# Substitutions in a minibinder against a winged helix-turn-helix domain

A lone tryptophan marks this site on a winged helix-turn-helix domain-containing protein from Bacteroidota. It shares the surface with a phenylalanine, a valine and many polar side chains, including several arginines and a lysine.

Target sequence: HVQQLTEREACLIEYLYLNHNQLLKRDQILMSVWKKDDYFTGRSMDVFISRLRKYFNSDPKIKIESVRNIGLEFKIEKP

Starting binder, 89 residues: MSRRERLRAAKAEFKRLRAAHPGIFAELRRESRRAAEEGNPFGDMYTMLQHAEETADEDVESVPDQDVDATETAHQEVIAEVLRRIAAQ

Predicted complex (target, then binder):
Amino acid sequence: HVQQLTEREACLIEYLYLNHNQLLKRDQILMSVWKKDDYFTGRSMDVFISRLRKYFNSDPKIKIESVRNIGLEFKIEKP
Amino acid sequence: MSRRERLRAAKAEFKRLRAAHPGIFAELRRESRRAAEEGNPFGDMYTMLQHAEETADEDVESVPDQDVDATETAHQEVIAEVLRRIAAQ
């Protein structure tokens, strides 16, 4: 019953973390994590992002913020 | 129809289909999980299904505004795939 991250989730988290505190365009994320930006497109990505927000919900120093159809930023407050 | 009204309708249809077609849901879960483990693009369906299952009984008004469209997408993608499988029987 232990739920593990899917490979897509892990890949997405790694990409966002390596680029934390930077605005990332949707195309950048799609091409890096999904390998083709029009394959399962933004519909799939938005669900993954929504779930990542939930995973990090208990840590107030971590936020995933969307910028109106431009992209998103994985924000991590410094200690 | 408002975004939250669409989500409420999608959640209701998802729950109805799950109750009426448990075998199809079991097959879909099994197949999509395997696809996710293999890195197959259909594996994204496993994430859709997990999200829809986790949010099915939540009050629509409790869904954060930024997640409403994504939550509806998860339900609608599962509904569409289940309907395709019903039609293929």

The binder meets the target mainly through its third and fourth helices. Each mutant is made from the parent sequence, meaning the best design so far, and compared with it. All structures and binding effects here are computed, and only experiments could confirm them.

1. T47D, in helix 3, scores below the parent sequence. Binder Thr47 rests against target Phe48, whereas the aspartate mutant cannot be placed reliably. A charge may be unwelcome beside that aromatic ring.

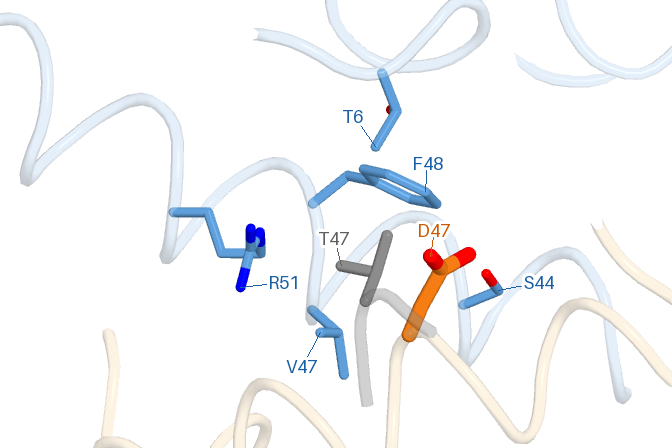
T47D with the old side chain in gray, the new one in orange and target residues, including Phe48 and Arg51, in blue. Only one of the repeated predictions is pictured each time, with dashes for its possible hydrogen bonds; the text goes by what most predictions agree on, which may be fewer bonds.

2. With H51F, also in helix 3, predicted binding is much stronger. The histidine touched target Val47 and hydrogen-bonded to Arg51. Phenylalanine gives up that bond but lies against target Val47, Ser50, Arg51 and Lys54, and binder Glu58 gains a salt bridge to that lysine. Arginine and lysine have long hydrocarbon stems, which probably suit a nonpolar ring. H51F is carried forward.

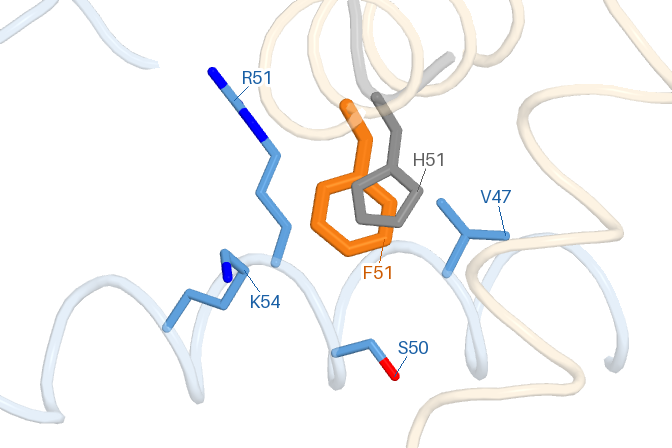
H51F beside target Val47, Ser50, Arg51 and Lys54.

3. Together, D44E, F51V and E77R are far inferior by the score. No dependable pose emerges. The substitutions lengthen an acid paired with target Arg8, remove the new ring and reverse the charge facing target Arg43, and any of these could contribute.

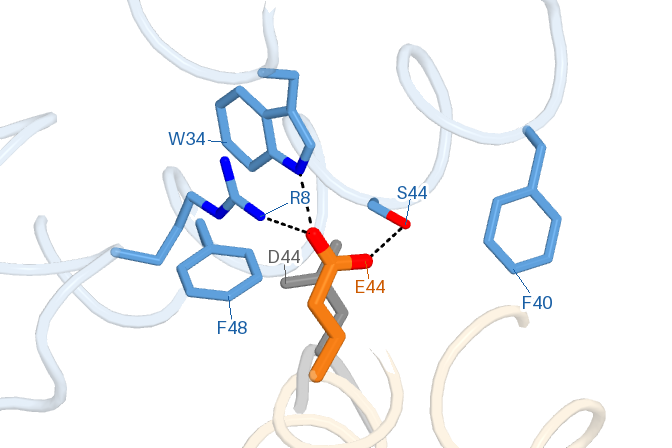
D44E from this mutant, with target Arg8, Trp34 and Ser44.

4. D44E alone scores far below the parent sequence. Glutamate keeps the salt bridge to target Arg8 and the hydrogen bonds to Trp34 and Ser44, but trades packing against target Arg8 and Phe48 for Phe40. This polar cluster seems to select for length as well as charge.

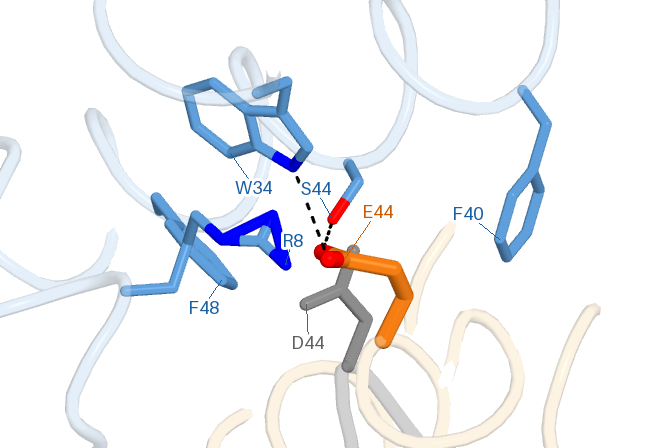
D44E among target Arg8, Trp34, Phe40, Ser44 and Phe48.

5. T47F makes predicted binding much weaker. Threonine hydrogen-bonds to target Glu9 while touching Phe48. The ring reaches more of the target, including Val47 and Arg51, but cannot make that bond, and binder Ala36 leaves target Thr6. Added contact need not repay a lost polar partner.

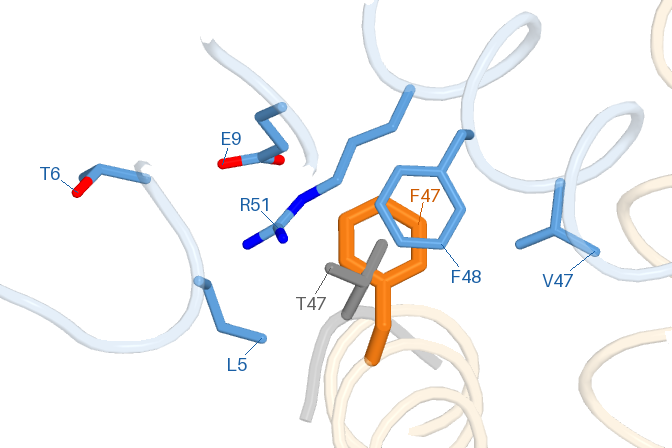
T47F near target Glu9, Val47, Phe48 and Arg51.

6. The mutant carrying T47Q and F51L is far inferior by the score. Glutamine hydrogen-bonds to target Thr6, Glu9 and Arg51, but leucine misses target Ser50 and Lys54, and binder Glu58 loses its salt bridge. Losing the ring may outweigh the new bonds, though neither substitution is isolated.

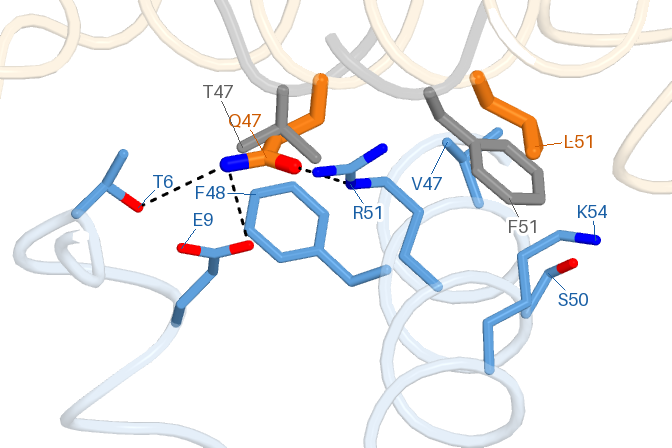
T47Q and F51L with target Thr6, Glu9, Arg51 and Lys54.

7. Q66E with T71E, both in helix 4, scores above the parent sequence. Binder position 66 already touched target Arg53 and now forms a salt bridge with it. Position 71, previously without a steady partner, pairs with target Lys54. The acids plausibly complement this basic stretch, and both are kept.

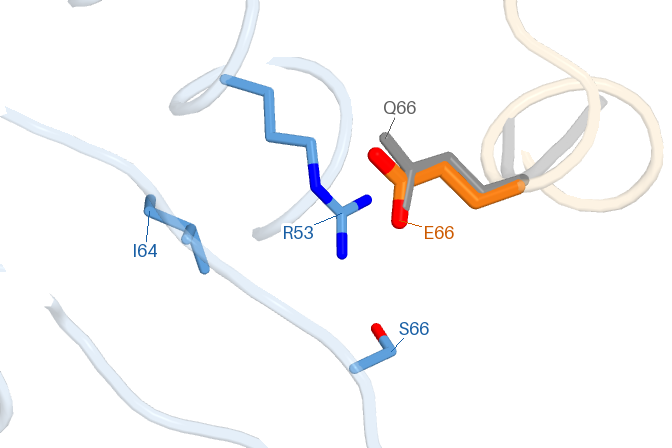
Q66E beside target Arg53, Ile64 and Ser66.

8. Combining D44W, T47M and T55Y gives much weaker predicted binding. The mutant has no trustworthy placement. Bulkier side chains replace the polar partners of target Arg8, Trp34 and Glu9, along with a threonine lying against target Lys54, so lost bonds and crowding are both possible.

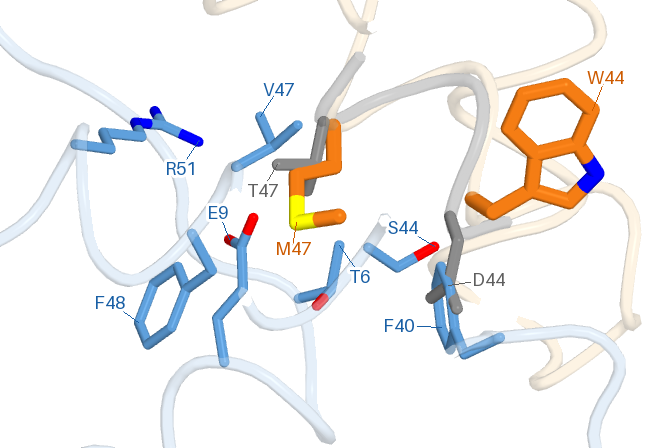
T47M and D44W near target Glu9, Phe40, Ser44 and Phe48.

9. T47I, E66Q and D67H together score far below the parent sequence. Isoleucine still touches target Glu9 and Phe48 but has no hydroxyl to donate a hydrogen bond. Histidine preserves the bond to target Ser50, yet neither binder position 66 nor 67 retains its salt bridge to target Arg53. Packing apparently cannot replace these polar links.

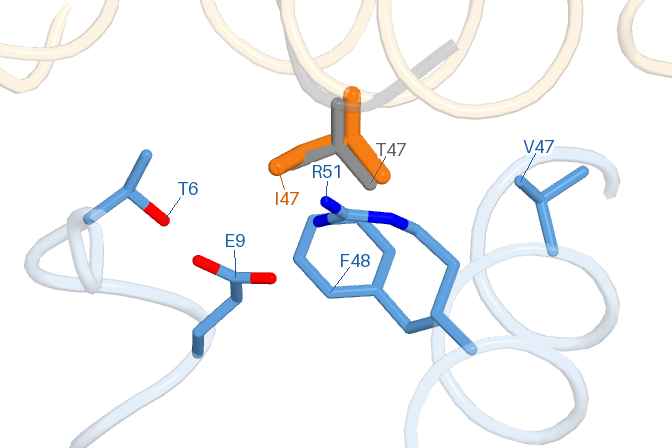
T47I with target Glu9, Phe48 and Arg51.

10. A mutant with A36K, Y46L and Q50I is far inferior by the score. In the parent sequence, Ala36 and Tyr46 meet target Thr6, and Gln50 leans on target Arg51. The new pose is too uncertain to reveal the cause.

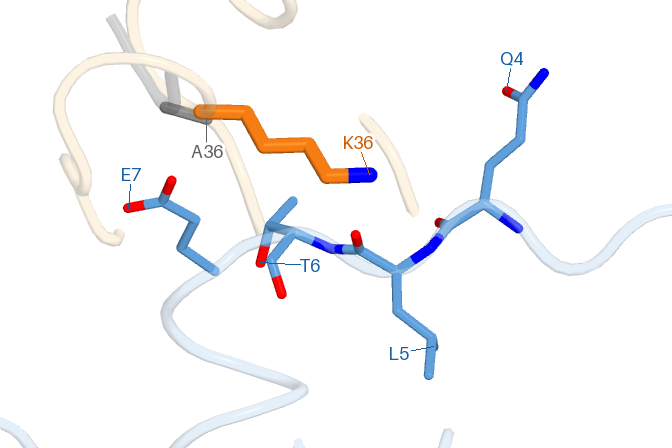
A36K, laid onto the parent sequence's pose, near target Gln4, Leu5, Thr6 and Glu7.

11. For T47D, M48F and F51Y, predicted binding is much weaker. Tyrosine keeps the ring's contacts and adds a hydrogen bond to target Ser50, while the new phenylalanine extends to target Phe40. Aspartate pairs with target Arg51 but puts negative charge beside target Glu9, formerly a hydrogen-bond partner. That repulsion is a plausible contributor.

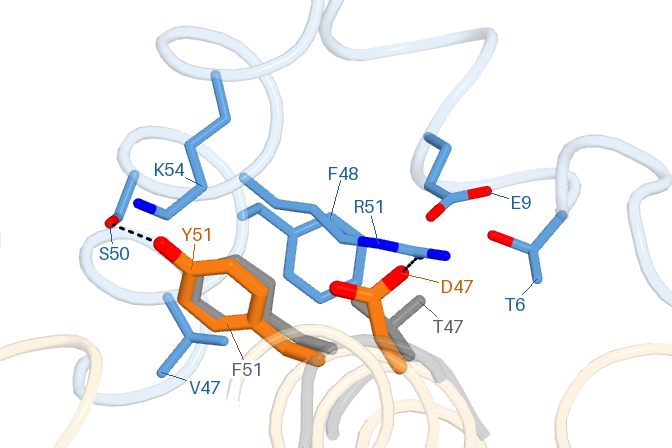
F51Y and T47D with target Glu9, Ser50, Arg51 and Lys54.

12. The loop substitutions N40S and P64D score below the parent sequence. Neither original residue holds a steady contact with the target, and afterward the serine only grazes target Arg8. The contacts leave this result unexplained.

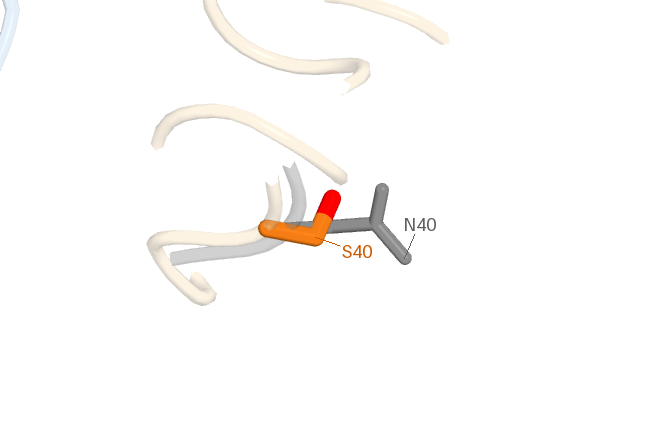
N40S, with no target residue close enough to draw.

13. D44F, F51E and E71H yield a mutant far inferior by the score. Its position on the target is unresolved. It lacks acids that paired with target Arg8 and Lys54, as well as the ring at binder position 51, so several losses may add up.

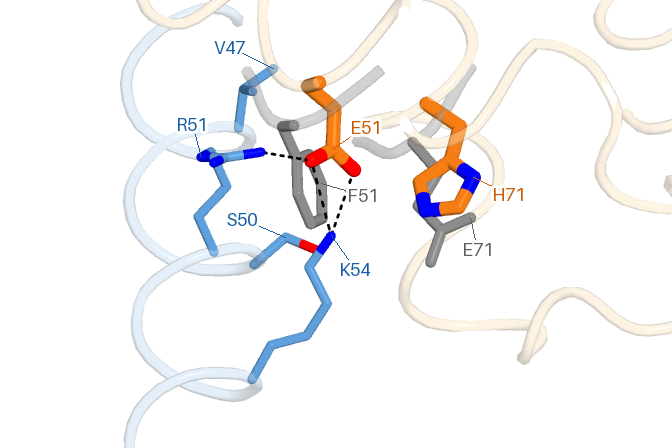
F51E and E71H near target Ser50, Arg51 and Lys54.

14. With A9L, M48F and R85L, predicted binding is stronger. Binder Phe48 covers target Ser44 and Val47, as methionine did, while binder positions 9 and 85 have no steady target contact before or after. Some packing disappears, including that of binder Phe51 on target Val47, so the contacts do not explain the gain. A rigid ring or leucine's preference for helices might help. All three substitutions join the parent sequence.

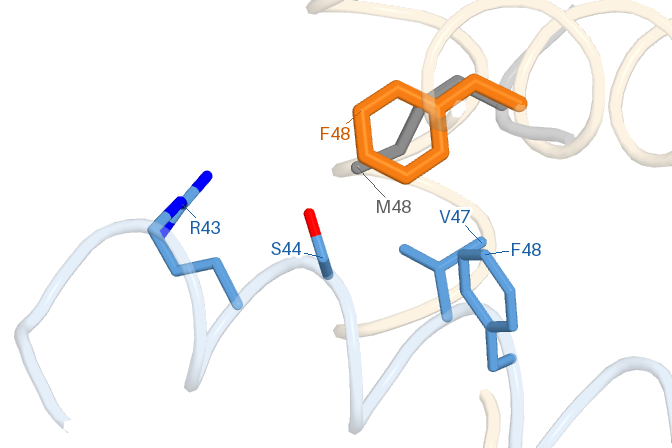
Binder M48F beside target Arg43, Ser44, Val47 and Phe48.

15. F51H paired with E71Y scores far below the parent sequence. Histidine hydrogen-bonds to target Ser50, but binder Asp67 no longer does. Target Lys54 loses both the ring's packing and the salt bridge from binder position 71, where tyrosine only brushes it. A looser hold on this lysine may be responsible.

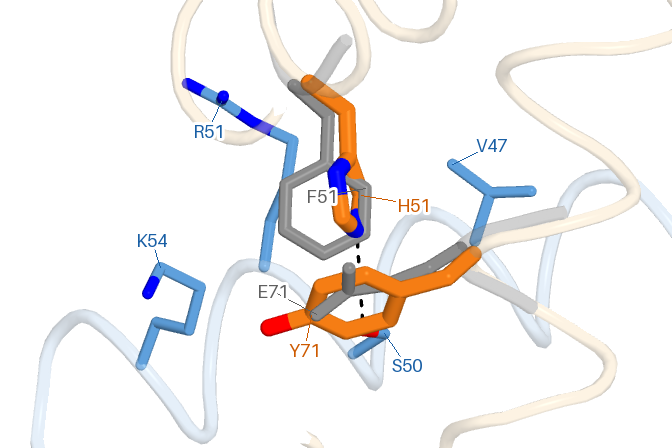
F51H and E71Y with target Val47, Ser50, Arg51 and Lys54.

16. F51Q and E58Q leave predicted binding much weaker. Binder Gln51 hydrogen-bonds to target Arg51, but both substituted positions let go of target Lys54, and binder Thr47 parts from target Glu9. The new bond appears to be poor compensation.

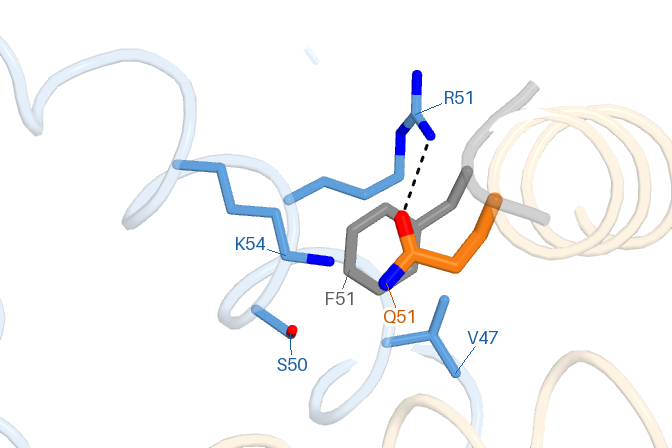
F51Q near target Val47, Ser50, Arg51 and Lys54.

17. A70V, in helix 4, is far inferior by the score. Valine keeps alanine's contact with target Asp46 and adds Val47, but binder Thr73 and Ala74 both lose that same target valine. The branched side chain may prop the helix away from the surface.

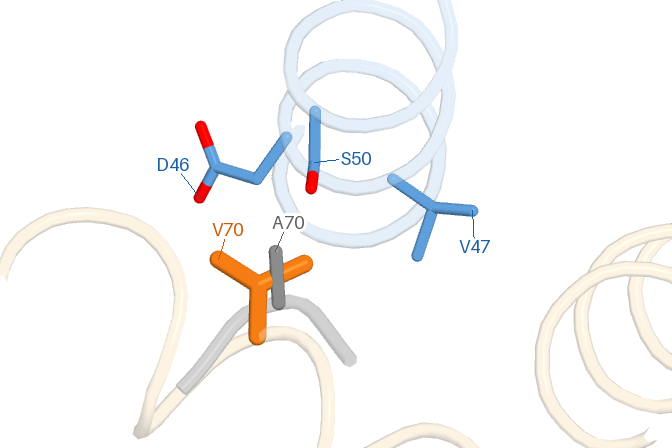
A70V facing target Asp46, Val47 and Ser50.

18. The combination of D44Y, D67Q and T73L scores far below the parent sequence. Tyrosine lies against target Phe40 and Phe48, giving up the bonds to Arg8, Trp34 and Ser44. Target Arg53 loses its salt bridges, and leucine cannot hydrogen-bond to target Arg43 as threonine did. Polar losses along both helices probably account for the drop.

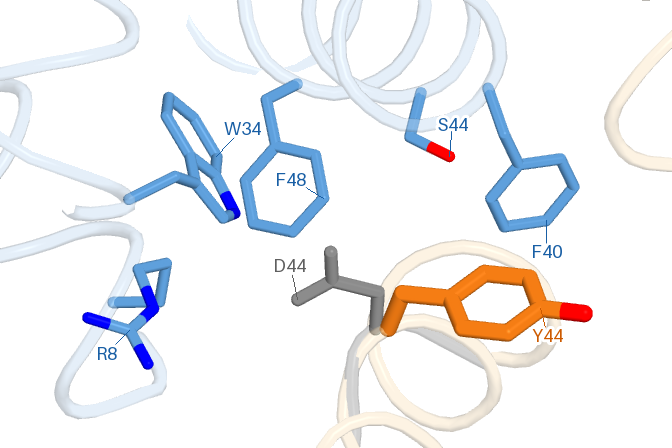
D44Y among target Arg8, Trp34, Phe40, Ser44 and Phe48.

19. With F51E and E77R, predicted binding is weaker. Glutamate replaces the ring and forms salt bridges with target Arg51 and Lys54. Binder position 77, previously just skimming target Arg43, now hydrogen-bonds to target Ser44 and the Phe40 backbone. Meanwhile, binder Asp44 and Thr47 lose their hydrogen bonds to target Ser44 and Glu9, respectively. The new links may only partly offset those losses.

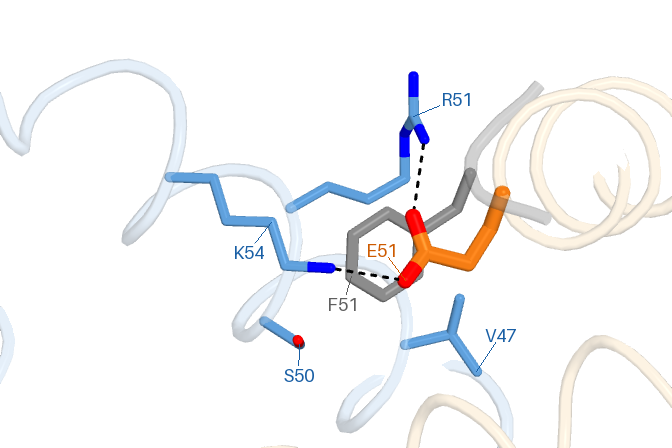
F51E beside target Val47, Ser50, Arg51 and Lys54.

The best design is mutant 14, which carries A9L, M48F, H51F, Q66E, T71E and R85L. It scores far above the starting binder, and its interface is predicted with confidence.

Final sequence: MSRRERLRLAKAEFKRLRAAHPGIFAELRRESRRAAEEGNPFGDMYTFLQFAEETADEDVESVPDEDVDAEETAHQEVIAEVLRLIAAQ

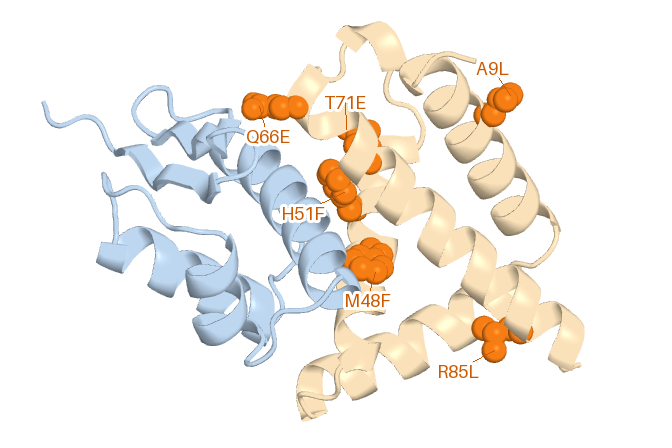
The final complex, with the target in pale blue, the binder in pale orange and side chains that differ from the start as orange spheres.

Against this target, the predictions favor phenylalanine at binder position 51, lying across target Ser50, Arg51 and Lys54. They also favor short polar side chains on helix 3: aspartate at 44 for target Arg8, Trp34 and Ser44, and threonine at 47 for target Glu9 and Phe48. Acids at binder positions 58, 66, 67 and 71 suit target Arg53 and Lys54, and phenylalanine fits at binder position 48, although this evidence comes from combined substitutions.

The same predictions argue for keeping binder position 70 small, and against lengthening the acid at 44, placing a negative charge or a large ring at 47, or trading established polar bonds for extra bulk.